A lone histidine, brought in from far along the chain, sits among leucines and charged residues on a largely helical face of the target, an RNA 2-O ribose methyltransferase substrate binding domain-containing protein from Ignavibacteria. The binder is a nanobody, and both chains are numbered sequentially. All structures and binding outcomes here are computed predictions, not assay measurements.

Target sequence: MITKAEMKYYSSLLKKNCRDEENKFLVEGEKLILEALSSRLECEVVICKKKFFDENDETVELLRKLVHRFEIISEKEFQKIQATVNSQGIVGVFKKKPTKASSNEIKGKLIAALEGINDPGNVGTIIRTADWFGVKEVLISNSCADIYNPKTIRASAGSFFHLTVIIDDNLIQSLDSFKNKGYKILCADITGKNIYHYKKSEKEVIVFSNEANGPSTELLNIAEERVTVPKKGMAESLNVASASAVILSELTKN

Starting nanobody: QVQLVESGGGLVQAGGSLRLSCAASGSTTRYIFQGWYRQAPGKQRELVATILLGGPLTYADSVKGRFTISRDNAKNTVYLQMNSLKPEDTAVYYCRHFVRHGGEEDDYWGQGTQVTVSS

Folding the sequences together gives this model.
Amino acid sequence: MITKAEMKYYSSLLKKNCRDEENKFLVEGEKLILEALSSRLECEVVICKKKFFDENDETVELLRKLVHRFEIISEKEFQKIQATVNSQGIVGVFKKKPTKASSNEIKGKLIAALEGINDPGNVGTIIRTADWFGVKEVLISNSCADIYNPKTIRASAGSFFHLTVIIDDNLIQSLDSFKNKGYKILCADITGKNIYHYKKSEKEVIVFSNEANGPSTELLNIAEERVTVPKKGMAESLNVASASAVILSELTKN
Amino acid sequence: QVQLVESGGGLVQAGGSLRLSCAASGSTTRYIFQGWYRQAPGKQRELVATILLGGPLTYADSVKGRFTISRDNAKNTVYLQMNSLKPEDTAVYYCRHFVRHGGEEDDYWGQGTQVTVSS
Repeated sequence: MITKAEMKYYSSLLKKNCRDEENKFLVEGEKLILEALSSRLECEVVICKKKFFDENDETVELLRKLVHRFEIISEKEFQKIQATVNSQGIVGVFKKKPTKASSNEIKGKLIAALEGINDPGNVGTIIRTADWFGVKEVLISNSCADIYNPKTIRASAGSFFHLTVIIDDNLIQSLDSFKNKGYKILCADITGKNIYHYKKSEKEVIVFSNEANGPSTELLNIAEERVTVPKKGMAESLNVASASAVILSELTKN
Repeated sequence: QVQLVESGGGLVQAGGSLRLSCAASGSTTRYIFQGWYRQAPGKQRELVATILLGGPLTYADSVKGRFTISRDNAKNTVYLQMNSLKPEDTAVYYCRHFVRHGGEEDDYWGQGTQVTVSS
């Protein structure tokens, strides 16, 4: 039986500082928990409310076989750990994987990187979009929203667990390393060339940047090409996740 | 829109073997798990074996050591090899696929195949 002290501890993982200190994160929802388990992440406990337990016999039976600890709590107690108002009523506590990138370990022809993207939903959506187009590696600078934020994980719709998602402590240094390995460095920038006229290279890194400010000066200095989705209407901007879908579609077309 | 077709059921004497197959049509490469459940007359449907994408396997205690779940990716087919069958294994066996894409349906079940083990 889970104690009140344990519930306080696990619910603290809703906060980034606590996730970082404990090296753990929360995964909300049956589908995402199973995705995490299928990626062989270490699960400390699965916690569900009584209604979920009573209504999902076949899935509960499976989860009890897959995890060392499974706990049932009241609706009121579950509200303390849920990240959404309309939660399915199940959450898993997982240990983080190591996140440091090495350019020698990355083999994809197209790599996506994120710089300074502050919205957790956009980070997750770009991860999902990268997965959709077959990108295997995504670098996330530490200036981005936390990839372990429950909103980021939910927005990725499970793709977070299927890609190599790496927190990169020094993205500019990593991009230099990729350049030395023959990768062409591109950044998405409103002043860039029309993506539909861009001539693809054999190996590329595409960087998507801060919603408000665009690419940093350092990124602009290292990028070999700037690309954009051409504007034909009156909108002032295009959401970075939407732009990433267009750009990744063009860079991965056959 | 995944369609599941089960086969391999039938009548077998105790101690015998059967191999169940579940072929998926219209499926994606993005399933979360695939598995087998069974329902004996008058009982609730129970888990038999599952295989998760990435390889974790589960088995009911009553079938460990006798049943083996496996997958053929090229044929998009999941198998249940059932050895040392007992009369207690008599049930309708259902294939289950739980898929990851965000369509209207995440959870697919076959229509079932009868396995009867005579003493």

The histidine is the target's H162, which the binder's CDR3 loop meets together with K31 and E35. CDR1 and CDR2 cover the target's L34, L37, L62 and L66, while the framework reaches its E58, E61 and K65.

## Design 1: positions 59 and 100

With Y to L at position 59 (CDR2) and R to N at position 100 (CDR3), predicted binding is essentially unchanged. Binder residue 59 grazes the target's K65 either way. The arginine made a salt bridge with the target's E35 and a hydrogen bond to H162. Asparagine instead packs against K31 and hydrogen-bonds to E35 and the A157 backbone, which may compensate. The starting design remains the running best.

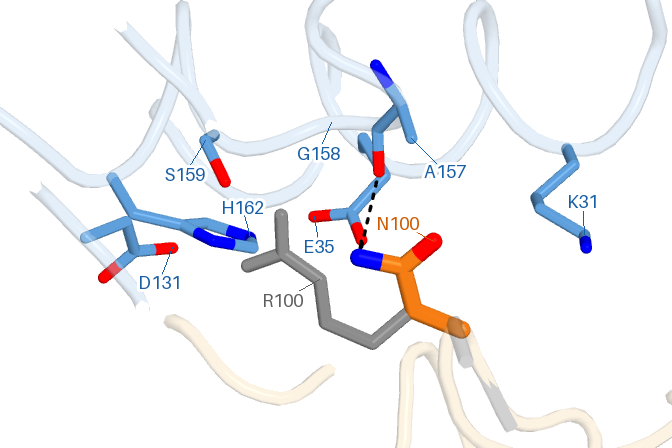
R to N at position 100 near the target's K31, E35, A157 and H162, with the old side chain gray, the new one orange and target residues blue. Each close-up shows one of several predicted models, with close polar atoms joined by dashes; only those that persist from model to model count as bonds in the text.

## Design 2: positions 53 and 55

The mutations are L to A at position 53 and G to S at position 55, both in CDR2. The predicted effect is strongly negative, and the model cannot place the binder reliably. The original residues only brush the target's S38 and R40, so lost contacts explain little. The loop may need glycine's flexibility.

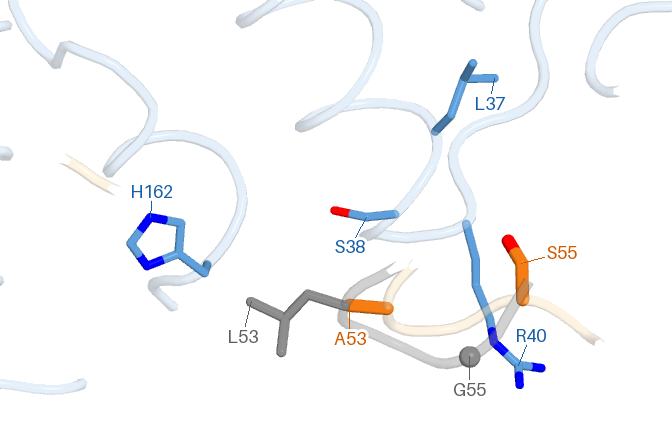
L to A at position 53 and G to S at position 55, near the target's L37, S38 and R40.

## Design 3: positions 32 and 50

Combining I to W at position 32 (CDR1) with T to K at position 50 (CDR2) sharply decreases predicted affinity, leaving no dependable pose. The isoleucine rested against the target's K31, L34 and E35, and the threonine against L62. Tryptophan may be too bulky, or lysine's charge may be costly beside a leucine.

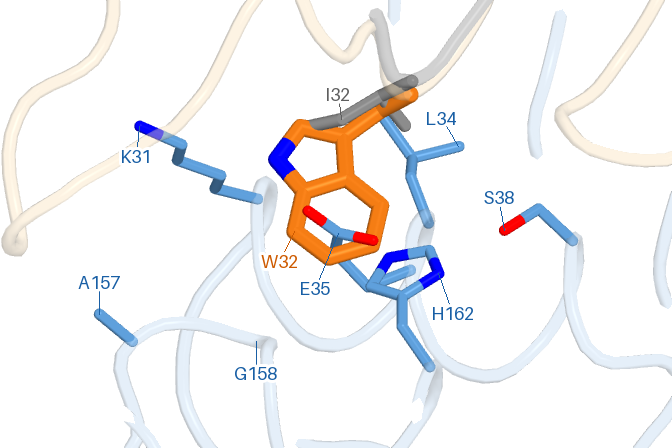
I to W at position 32, overlaid on the earlier pose beside the target's K31, L34 and E35.

## Design 4: positions 30 and 105

Together, R to I at position 30 (CDR1) and E to R at position 105 (CDR3) are predicted to stabilize the complex. The binder's R30 gives up a salt bridge with the target's D131, and neither new residue makes a lasting contact. The binder's P56 now packs against the target's L66, but the contacts offer no clear explanation. This design becomes the running best, carrying both mutations forward.

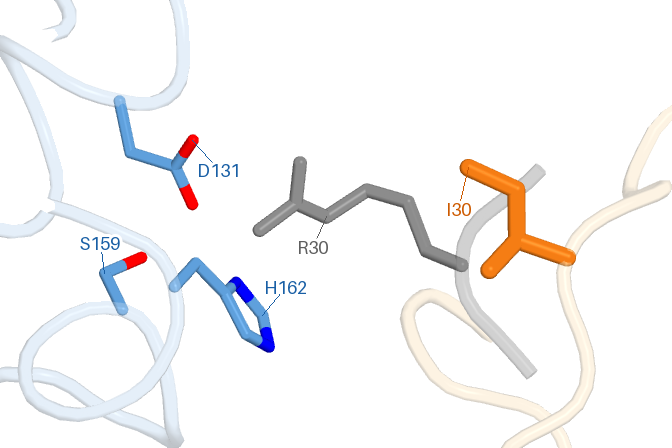
R to I at position 30, with the target's D131, S159 and H162.

## Design 5: positions 98 and 100

After F to I at position 98 and R to H at position 100, both in CDR3, predicted binding is much weaker and the pose is uncertain. The phenylalanine lay against the target's E30, K31 and L34, and the arginine engaged K31, E35 and H162. Both replacements are shorter and histidine is mostly uncharged, so either could loosen the loop's hold.

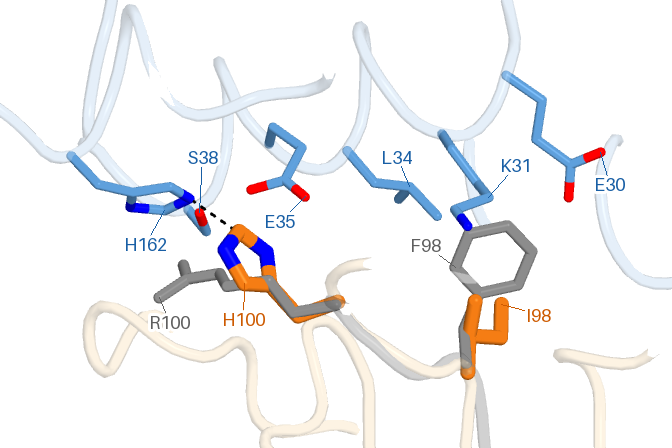
F to I at position 98 and R to H at position 100, near the target's E30, K31, L34, E35 and H162.

## Design 6: positions 96 and 98

R to Y at position 96 and F to D at position 98, both in CDR3, are predicted to destabilize the complex greatly. No trustworthy pose emerges. In the running best, R96 forms a salt bridge with the target's E30 and a hydrogen bond to its T59. The mutations remove that positive charge and introduce a negative one where the ring met E30 and L34, probably a poor match for both.

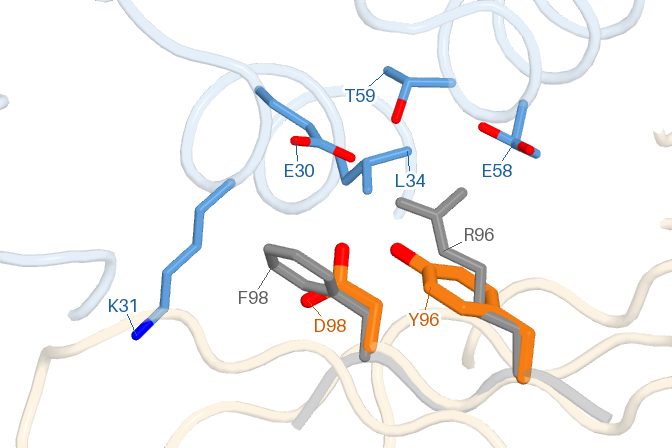
R to Y at position 96 and F to D at position 98, overlaid on the earlier pose near the target's E30, L34 and T59.

## Design 7: positions 33 and 52

With F to H at position 33 (CDR1) and L to I at position 52 (CDR2), predicted affinity decreases steeply and the binder has no settled placement. The phenylalanine contacted the target's L62, and the leucine its L37, S38 and L66. Histidine's polarity or isoleucine's branching near the backbone may disrupt this mostly nonpolar fit.

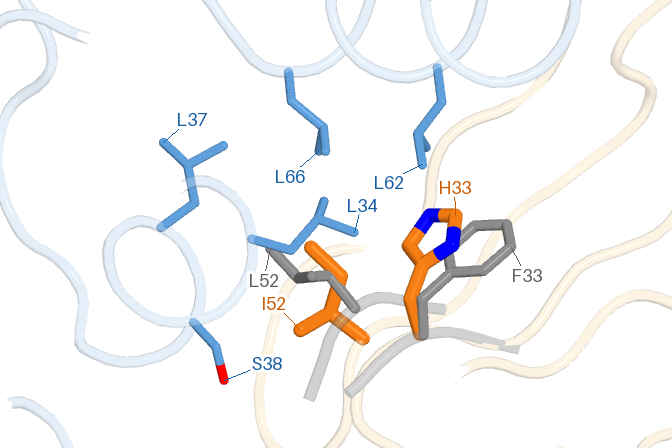
F to H at position 33 and L to I at position 52, overlaid on the earlier pose near the target's L37, S38, L62 and L66.

## Design 8: positions 58 and 101

This design pairs T to V at position 58 (CDR2) with H to L at position 101 (CDR3). Predicted binding is greatly reduced. Valine adds the target's L66 to threonine's contact with K65, while leucine loses histidine's light touch on the target's H162. The binder's L47 gains packing on K65, but its I32 leaves the target's K31, P56 leaves L66, and D61 loses a salt bridge with K65. Either mutation could be responsible.

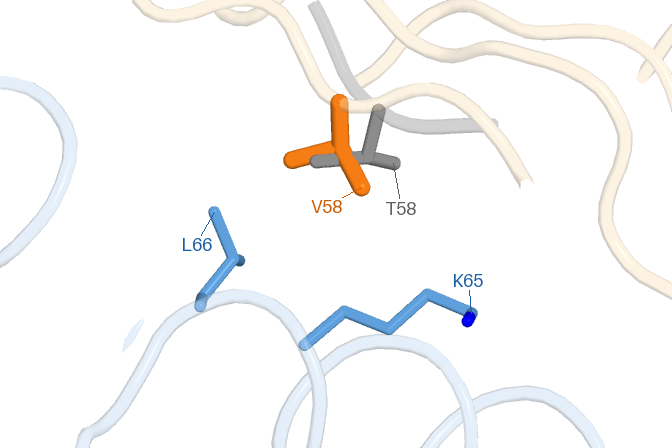
T to V at position 58, beside the target's K65 and L66.

## Design 9: positions 59 and 101

For Y to W at position 59 and H to T at position 101, the predicted effect is markedly negative. A backbone hydrogen bond from the binder's Y59 to the target's K65 fades to a glancing contact, and threonine has no stable target partner. The binder's L47, P56 and D61 change contacts as in design 8. Both designs replace H101, which might help shape CDR3.

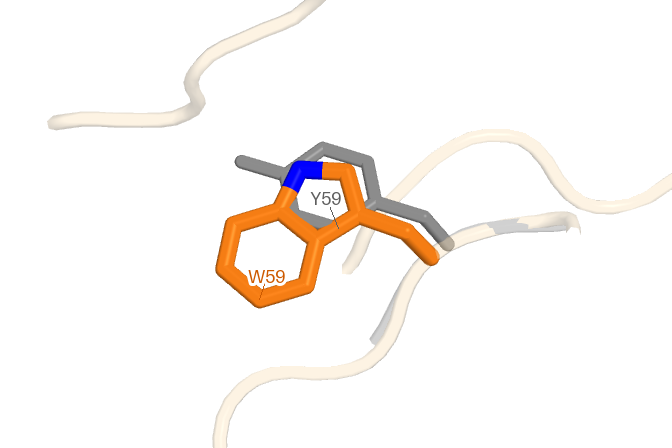
Y to W at position 59, with no target residue close enough to be drawn.

## Design 10: positions 54 and 98

G to F at position 54 (CDR2) and F to M at position 98 give weaker predicted binding. Residue 54 keeps its backbone hydrogen bond to the target's R40 and adds packing and a backbone hydrogen bond at S38, while the binder's P56 leaves L66. Methionine retains the target's E30, K31 and L34 as partners. Its flexible chain may fit less snugly than a ring, or losing glycine may strain CDR2.

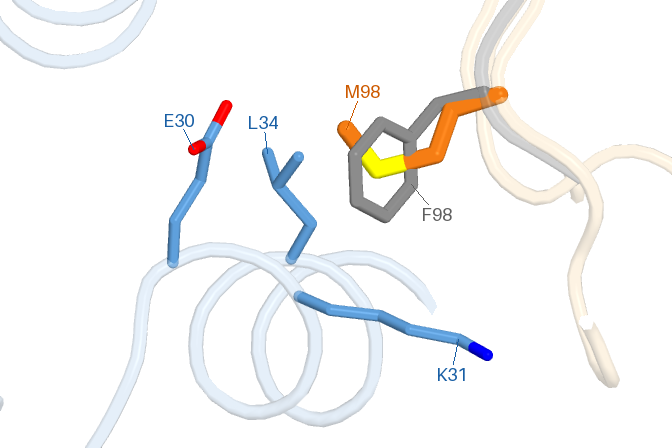
F to M at position 98, against the target's E30, K31 and L34.

## Design 11: positions 33 and 52

When F to Y at position 33 accompanies L to Y at position 52, predicted binding is far weaker, with no credible pose. Both mutations bring hydroxyl groups to positions that faced target leucines, and residue 52 also grows. As in design 7, added polarity or altered shape may spoil the packing.

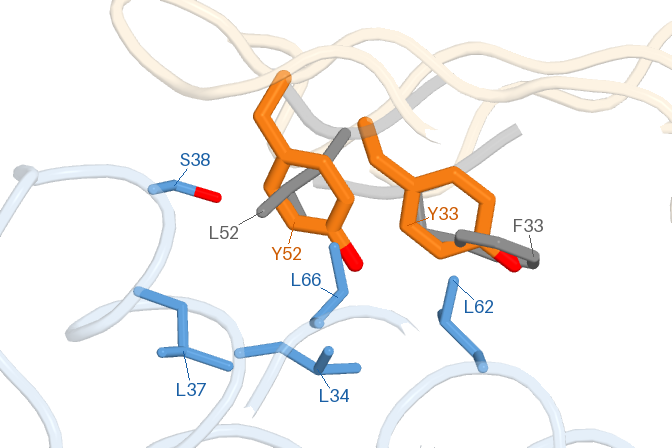
F to Y at position 33 and L to Y at position 52, near the target's L34, L37, L62 and L66.

## Design 12: positions 53 and 59

L to F at position 53 and Y to K at position 59 cause a large decrease in predicted affinity, and the pose is unresolved. The leucine only skimmed the target's S38, and the tyrosine bonded to K65 through its backbone. A larger ring might crowd S38, or the new lysine might repel K65.

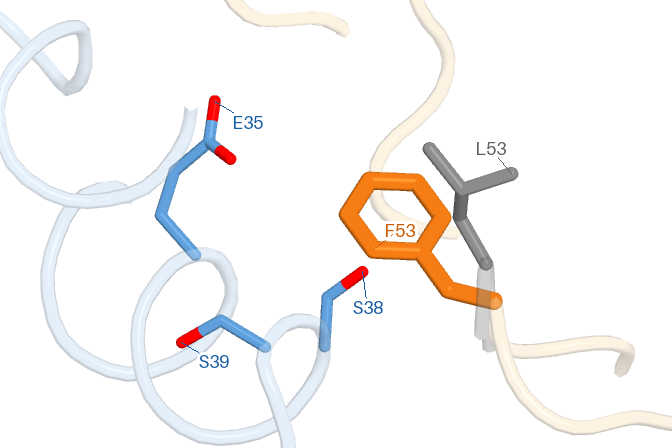
L to F at position 53, overlaid on the earlier pose near the target's E35, S38 and S39.

## Design 13: positions 33 and 50

The predicted effect of F to W at position 33 with T to I at position 50 is negative. Tryptophan extends beyond the target's L62 to L34, E58 and T59, whereas isoleucine hardly reaches the L62 that threonine packed against. The binder adopts a different pose, suggesting that the added bulk displaces it.

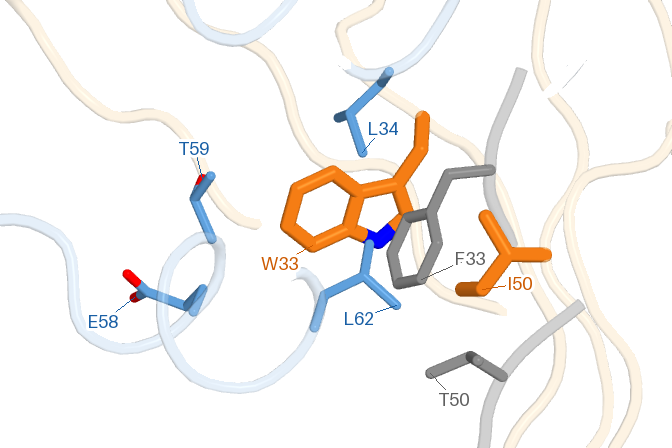
F to W at position 33 and T to I at position 50, near the target's L34, E58, T59 and L62.

## Design 14: positions 53 and 58

With L to S at position 53 and T to V at position 58, predicted binding is improved. Serine, like leucine, just brushes the target's S38. Valine swaps threonine's hydroxyl for a methyl and packs against the target's L62 and L66 as well as K65, a plausible nonpolar match. The binder's L47 gains K65, its P56 moves from L66 to R40, and its D61 loses the K65 salt bridge.

Both mutations are kept in the new running best, though their contributions cannot be separated. Since valine also appears in design 8, the loss there more likely stems from replacing H101.

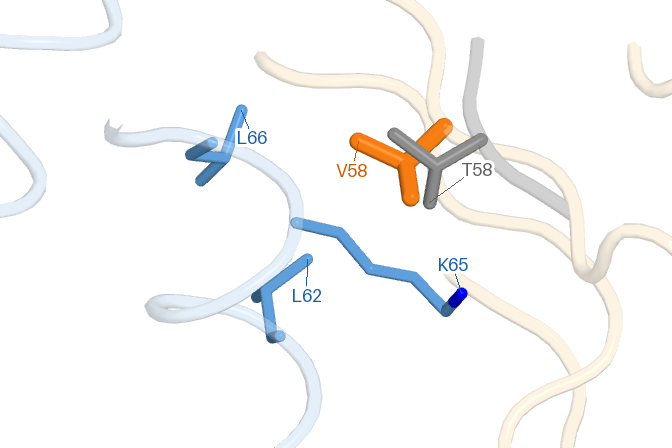
T to V at position 58, against the target's L62, K65 and L66.

## What the predictions favor

The best overall is design 14, which carries I30, S53, V58 and R105. Its predicted binding is much stronger than the starting design's, and its interface is modelled with moderate confidence.

Final nanobody: QVQLVESGGGLVQAGGSLRLSCAASGSTTIYIFQGWYRQAPGKQRELVATILSGGPLVYADSVKGRFTISRDNAKNTVYLQMNSLKPEDTAVYYCRHFVRHGGERDDYWGQGTQVTVSS

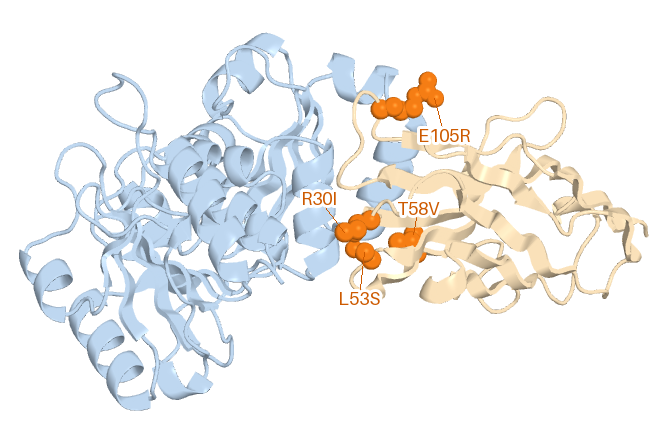
The final complex, with the target pale blue, the binder pale orange and side chains that differ from the start as orange spheres.

The predictions favor closely fitting, mostly nonpolar side chains over the target's leucines: binder I32 and F98 at L34, F33 and the small T50 at L62, L52 at L37 and L66, and V58 at L62 and L66. Polar partners surround this core. Binder R96 meets the target's T59, D106 meets K31, and R100 meets E35 and H162, although asparagine appears tolerable at 100. The binder's G54 backbone bonds to the target's R40, while framework Y37 and W109 contact E58 and L47 contacts E61. The salt bridges from binder R30 and D61 seem dispensable.

Because mutations come in pairs, the cautions are inferences. The predictions disfavor extra bulk, polarity or charge in the core, and replacing the binder's F98, H101 or the glycines at 54 and 55.